Substitutions in a minibinder against a Sediminimonas metallopeptidase family protein

The target was a metallopeptidase family protein from Sediminimonas, possibly a single domain of it.

Target sequence: MTHGNRNERNRIARLAQSAMAGLPEPFRSRAGAVQLRIADLPGHDMLQELGLHDPMTLTGLYEGVPLTHKSSSYPELTPDTIWLFVRPIMAEWHARGDVELHDLVTNVVVHELAHFFGWDDDDIATIDRWWE

Starting binder, 93 residues: GAIGGYQQSEEEREAERRRAEENGPPTREENRRRFLRQYRLFLLAMAKALLEWVERQQREMEENGDDDEERKRELEELREALLQAMRDLEAMQ

Co-folded model of the target and the binder:
């Protein structure tokens, strides 16, 4: 692992933690058990489940059972996880050239948290398109 | 299981390019304002969606005669917190 790549992981991790801590209530406390994990690229299984071919198009991923789908019966509890992918995020940041990395990372985190809170991709797309 | 990942659509990238061609590239301050507006609207929409879900759960519990007092309390606390969050988000510029 190169020194610069490790620094990018640490930078993104700190920005993601800051994004989680900066959420207003009730989102902050309700997301308290959500884990953040950082990887260079999405794995093959992740891409397959999403029907994606190019790992560079996936900046983040939510894995878990959304809050709105959790059951009162629970023999096993799998941690809810938000993944951030370093290479796709850095590539997007460089390609845009006009946004702060902090804002880009916050945007990725909040979009993945929307899945934790039960919002589907169609709901998210309605907000993302408003800036057109 | 894994549920949907965030990815910027080609549609979003194309719209950004078209806007820049018409108006010139946004300043850092403009980008910051756009980010904050989007962030507020996103959280507001998410709060509304979650509030609708909570109210549906409360109705179903009432209709089924469900007496789980802890769940009733948790739903009402979340409902109140969401209403407060929506008021706070709507009061922002």
């Amino acid at each position: 692992m190169t020194h610069g790549n490790r620094n990018e992981r640490n930078r993104i991790a700190r920005l993601a933690q800051s994004a989680m801590a900066g959420l207003p209530e009730p989102f902050r406390s309700r997301a308290g058990a959500v884990q953040l994990r950082i990887a260079d690229l999405p794995g093959h299984d992740m891409l397959q489940e999403l029907g994606l071919h190019d790992p560079m198009t996936l900046t983040g991923l939510y894995e878990g059972v959304p809050l709105t789908h959790k059951s009162s019966s629970y023999p096993e509890l799998t941690p809810d996880t938000i993944w951030l992918f370093v290479r796709p995020i850095m590539a997007e940041w460089h390609a845009r050239g006009d946004v702060e990395l902090h804002d880009l990372v916050t945007n990725v985190v909040v979009h993945e948290l929307a899945h934790f809170f039960g919002w589907d991709d169609d709901d998210i797309a309605t907000i993302d398109r408003w800036w057109e | 299981g894994a549920i949907g990942g965030y990815q910027q659509s080609e549609e979003e990238r194309e719209a950004e390019r078209r806007r820049a061609e018409e108006n010139g590239p946004p300043t850092r301050e403009e980008n910051r304002r756009r980010f904050l507006r989007q962030y507020r609207l996103f959280l507001l929409a998410m709060a509304k969606a979650l509030l609708e879900w909570v109210e549906r759960q409360q109705r179903e519990m009432e209709e089924n005669g469900d007496d789980d007092e802890e769940r009733k309390r948790e739903l009402e606390e979340l409902r109140e917190a969401l209403l407060q969050a929506m008021r706070d988000l709507e009061a922002m510029q």

The site was largely helical, with a nonpolar surface that included target F27, V110, A114, F117 and W119, bordered by acidic residues such as D98, E100 and D103. The binder met it through its second helix, part of its third and an N-terminal loop. All structures and outcomes here were computed rather than measured, and real binding may differ. Substitutions always refer to the binder.

1. The first trial was E12K, in helix 1, where the glutamate lay against target W131 and near the like-charged D128. Predicted affinity was essentially unchanged, and the starting design remained the running best. K12 only grazed D128, while binder R37 and Q38 replaced E12 and A15 against W131. Removing the apparent repulsion brought no net benefit.

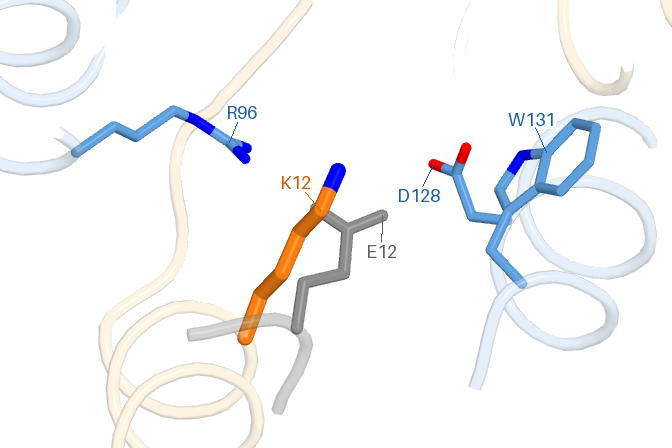
E12K near target R96, D128 and W131, with the old side chain gray, the new one orange and target residues blue. Only one of the repeated predictions is pictured each time, with dashes for its possible hydrogen bonds; the text counts only contacts that most of the models share.

2. In I3V+F35M+M46R, loop residue I3 had touched target Y62 and P66, while on helix 2, F35 had met D103 and T106, and M46 had met F27, A114 and F117. The calculation strongly disfavored the combination. No reliable placement of the binder emerged. Forcing a charged arginine into a nonpolar pocket was a plausible cause, though it was not tested alone.

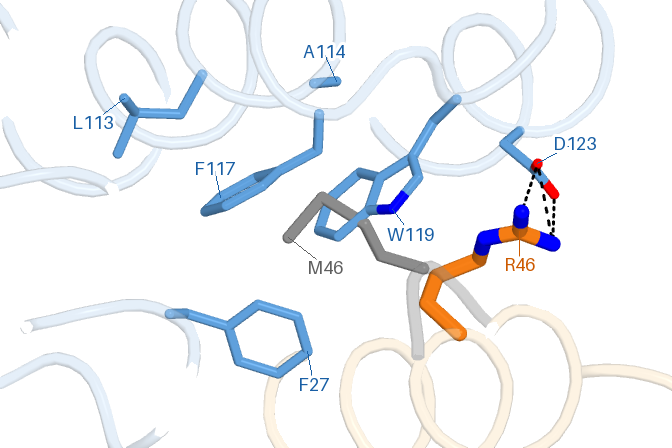
M46R with target F27, L113, A114, F117 and W119.

3. G4N+A15R+L78Y altered a loop glycine whose backbone hydrogen-bonded to target H115, a helix 1 alanine against W131, and a helix 3 leucine against P26 and R30. The design ranked lower. N4 touched H115 without the hydrogen bond, R15 found no lasting partner, and Y78 kept the leucine's contacts. Binder Y6 also lost a backbone bond to target T59, so a disturbed loop may have contributed.

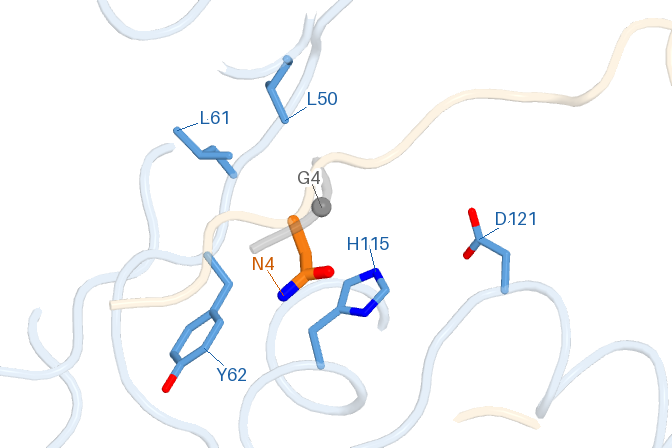
G4N with target L61, Y62 and H115.

4. Q38H replaced a helix 2 glutamine that hydrogen-bonded to target D128 and touched W130. The modelled interaction got stronger, and this became the running best. H38 bonded to the backbone of D128 and lay against R129 and W130, and binder F35 also reached W130. The ring probably helped by offering a flat surface while preserving hydrogen bonding.

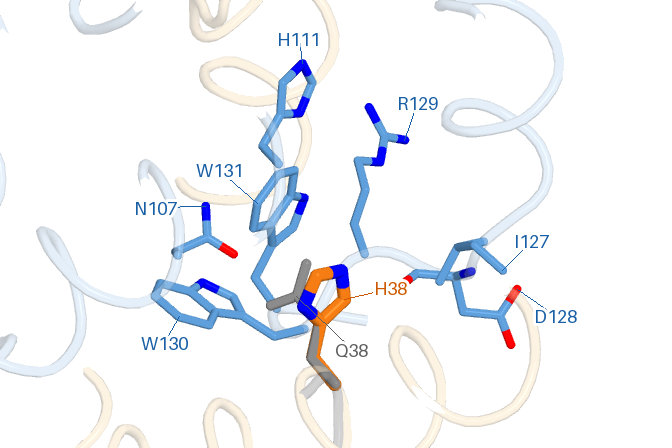
Q38H with target D128, R129, W130 and W131.

5. Next came Y6E+N31V+M46L. Loop residue Y6 had made backbone-mediated hydrogen bonds to target T59 and E112 and touched H111. On helix 2, N31 had bonded to D98 and touched V99, and M46 had sat against F27, A114 and F117. The variant came out ahead in the prediction and was carried forward as the running best. The pose shifted and the loop let go: E6 had no persistent partner, and binder residues 1 to 3 lost their hold on the target. V31 rested against D98 and V99, L46 added W119 to the methionine's contacts, and H38 reached W131. Better seating of helix 2 may have outweighed the lost loop bonds, but no single substitution could be credited.

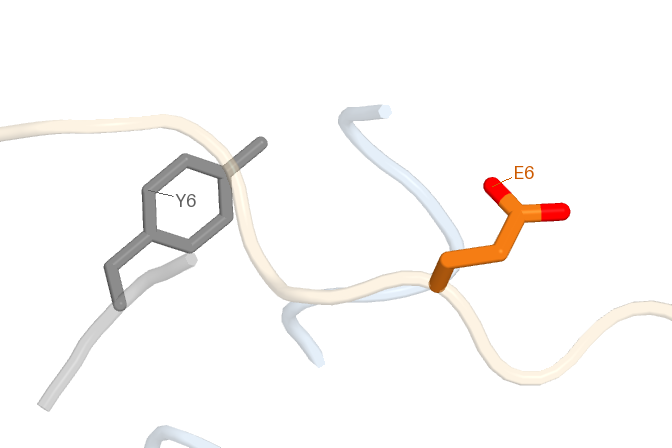
Y6E, with the old binder laid onto the new pose and no target residue close enough to draw.

6. A45L+A49M+L78F enlarged two helix 2 alanines, both against target W119 and A45 also against I127, along with the leucine against P26 and R30. The ranking hardly moved, so the running best stayed. All three kept their partners and M49 added F117, while binder A47 lost target F27. These positions seemed to accommodate extra nonpolar bulk without a net gain.

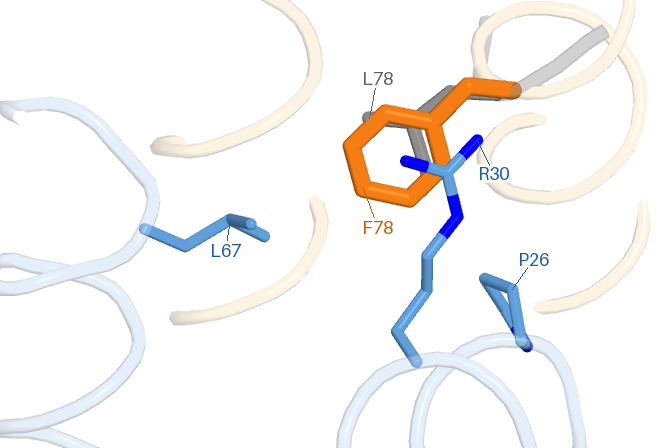
L78F with target P26, R30 and L67.

7. E74Q removed the charge from a helix 3 residue that just brushed target R30. The calculation had no real preference, and the substitution was not kept. Q74 brushed R30 likewise, although the pose shifted and binder H38 left target W131. So marginal a charge pairing apparently contributed little.

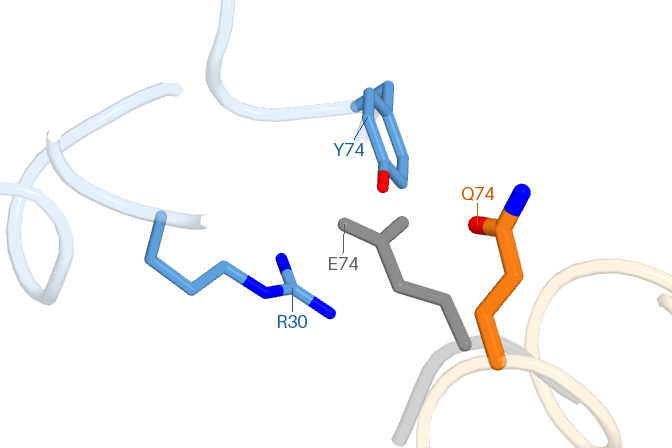
E74Q with target R30 and Y74.

8. Q7L changed a loop residue that by then had no stable contact with the target. It came out level in the prediction and was set aside. L7 found no partner either, as might be expected of a detached loop.

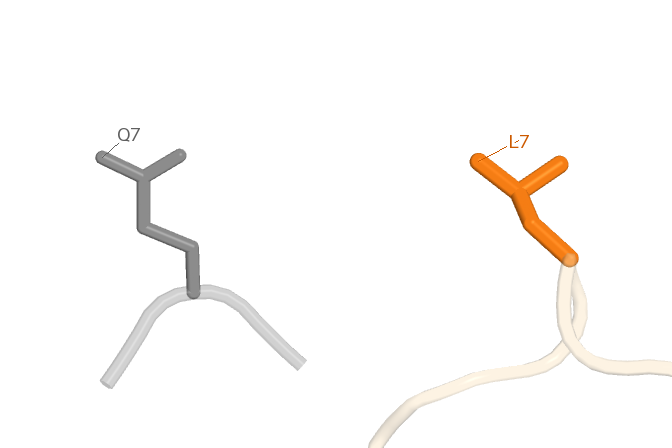
Q7L, with the old binder laid onto the new pose and no target residue near enough to show.

9. R32S+L43F+L82V replaced the helix 2 arginine salt-bridged to target D103, a helix 2 leucine against P24 and F27, and a helix 3 leucine against P26. Predicted affinity decreased. In a shifted pose, S32 and V82 scarcely reached their partners. F43 added L23 and V110, but binder F42 lost target I124. The broader contact of F43 apparently did not make up for these losses, whose separate costs were unresolved.

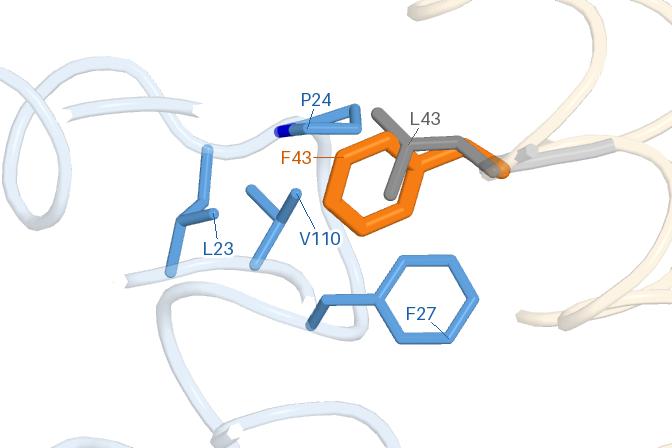
L43F with target L23, P24, F27 and V110.

10. In R37G+A45D+L78V, the old residues had touched target W130 (R37), W119 and I127 (A45), and P26 and R30 (L78). This design ranked far lower. G37 lost its contact, V78 only skimmed R30, and binder L46 lost target A114. D45 stayed against W119 and I127, placing a carboxylate on nonpolar surface. Burying that charge, introducing glycine into a helix and shortening residue 78 could each have hurt.

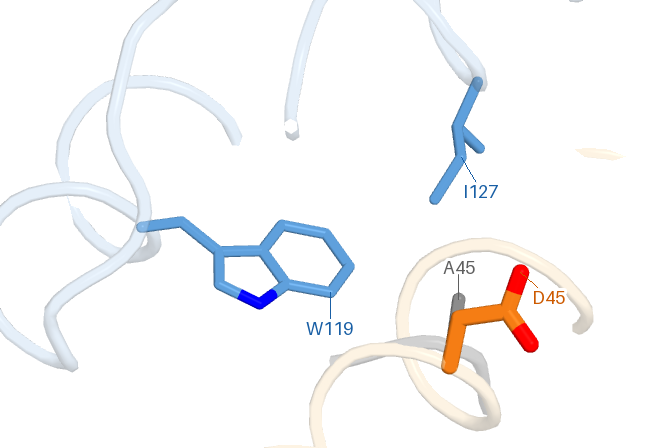
A45D with target W119 and I127.

11. L43Q changed only the helix 2 leucine against target P24 and F27. The modelled interaction became much weaker. Q43 kept P24 but lost F27, and the pose moved. A polar amide was probably a poor cover for the aromatic ring, which marked this leucine as an important hydrophobic contact.

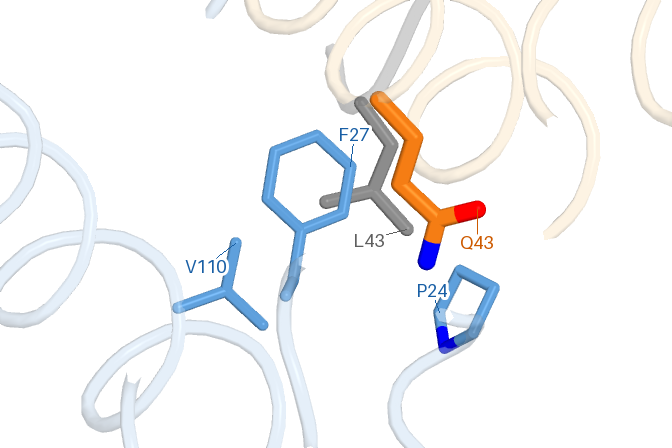
L43Q with target P24, F27 and V110.

12. R32I exchanged the arginine paired with target D103 for a branched nonpolar residue. It fell behind in the prediction. The binder shifted, bringing I32 against target G22. Binder R28 lost its salt bridge to target E100 and its hydrogen bond to G97, and ended up near the target's own, like-charged R28. Together with the serine variant, this suggested that R32 helped hold the helix against the acidic edge.

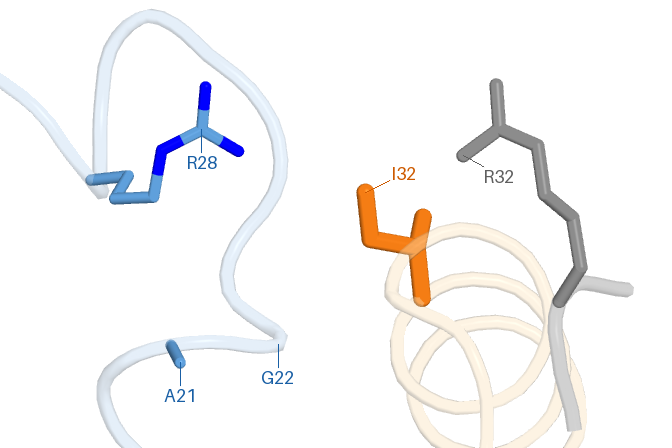
R32I, with the old binder laid onto the new pose, beside target A21, G22 and R28.

13. I3V+Y39F+L46Q involved an unattached loop residue and two helix 2 residues: Y39, against target T106 and V110, and L46, against F27, A114, F117 and W119. Predicted affinity dropped sharply. V3 remained free and F39 kept both partners. The pose shifted, Q46 lost A114 and F117, and binder L50 also lost F117. Polarity at position 46 was the likeliest cause, in keeping with the arginine variant, though neither was isolated.

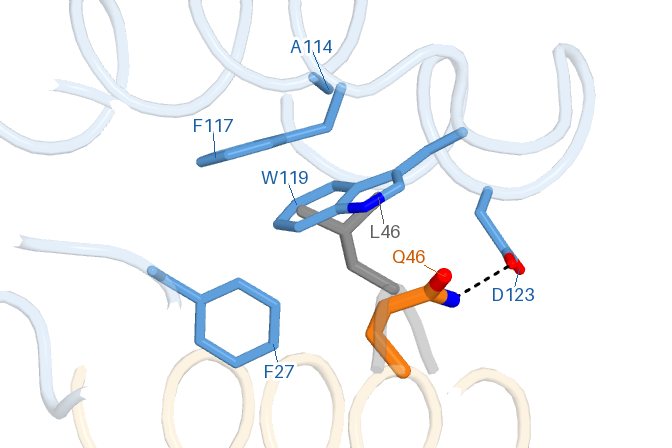
L46Q with target F27, A114, F117 and W119.

14. W53E replaced the helix 2 tryptophan lying against target T68. The calculation disfavored it. E53 still touched T68, while the pose shifted and binder H38 lost target W131. That loss had been harmless in trial 7, so the contacts did not explain the result well. The large ring may simply have covered this edge better than a charged side chain.

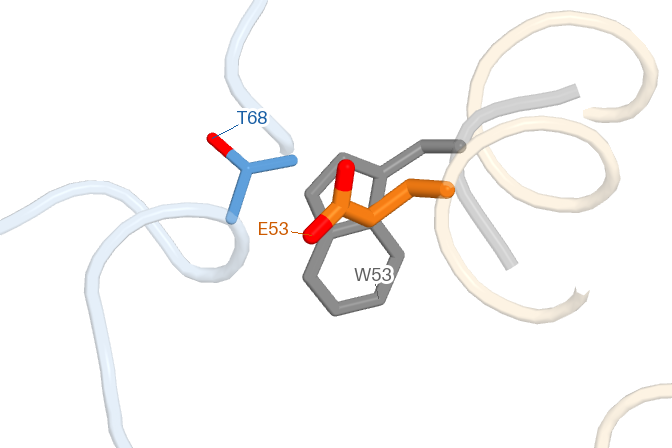
W53E with target T68.

15. I3A+F42W+L46Y shortened the free loop residue and enlarged two neighbors on helix 2. F42 had touched target V110, A114, W119, I124 and I127, and L46 had touched F27, A114, F117 and W119. The variant came out far behind in the prediction. A3 stayed unattached, W42 gained H111, and Y46 reached L113 and hydrogen-bonded to the backbone of V110. However, the pose shifted, and W42, Y46 and binder A49 all lost target W119. The larger rings probably crowded the pocket and displaced the helix.

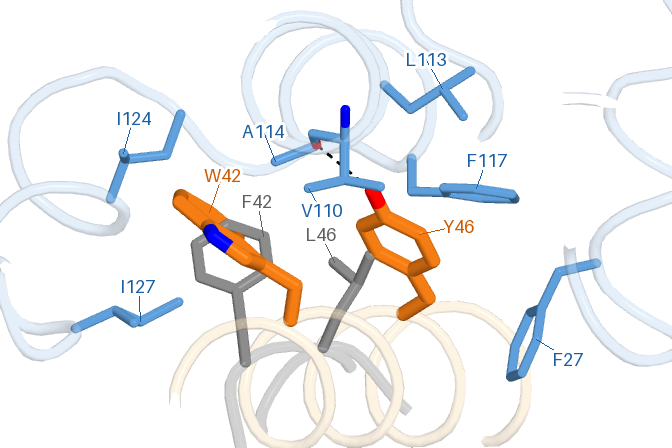
F42W+L46Y with target F27, V110, L113, A114, F117, I124 and I127.

16. V31M lengthened the helix 2 residue against target D98 and V99. It ranked about the same and was not adopted. M31 kept both partners and reached W130 and W131, but in the shifted pose binder H38 lost target W131 and A45 lost I127. The gains and losses seemed to cancel.

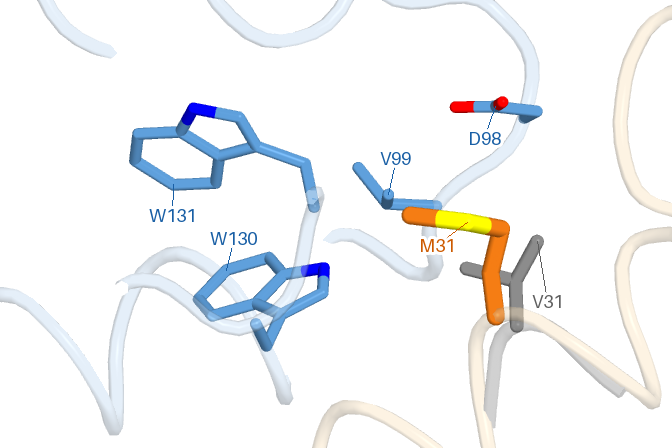
V31M with target D98, V99, W130 and W131.

The best design overall came from trial 5 and carried Y6E+N31V+Q38H+M46L. It ranked far higher than the start, with a confidently predicted interface in which H38 hydrogen-bonded to target N107 and lay against W131.

Final binder: GAIGGEQQSEEEREAERRRAEENGPPTREEVRRRFLRHYRLFLLALAKALLEWVERQQREMEENGDDDEERKRELEELREALLQAMRDLEAMQ

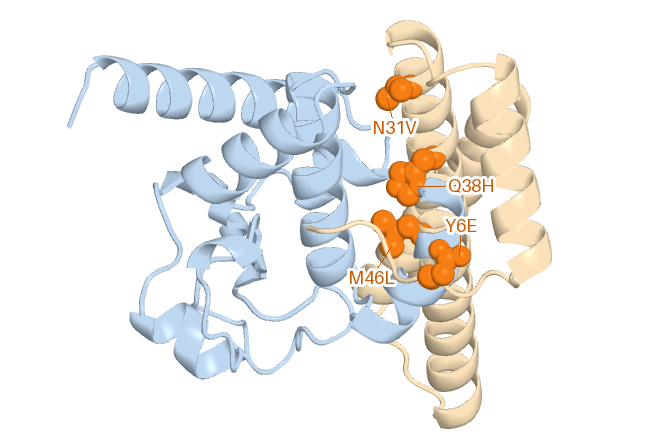
The final complex, with the target pale blue, the binder pale orange and side chains that differ from the start as orange spheres.

Against this target, the predictions favored a binder carried by the nonpolar face of helix 2: phenylalanine at 42 and leucines at 43 and 46, covering target F27, V110, A114, F117 and W119. Binder F35, Y39 and L50 flanked this core, and L78 and L82 covered target P26. At the edges, the predictions favored arginine at 32 for target D103, histidine at 38 near target N107 and W131, and tryptophan over glutamate at 53. Position 31 accepted valine or methionine, positions 45, 49 and 78 together tolerated larger nonpolar residues, and the N-terminal loop contacts appeared dispensable. The calculations argued against glutamine at 43 and against losing R32. On the evidence of combined substitutions only, they also disfavored polar or charged residues at 45 and 46 and larger rings at 42 and 46, even where these made new contacts.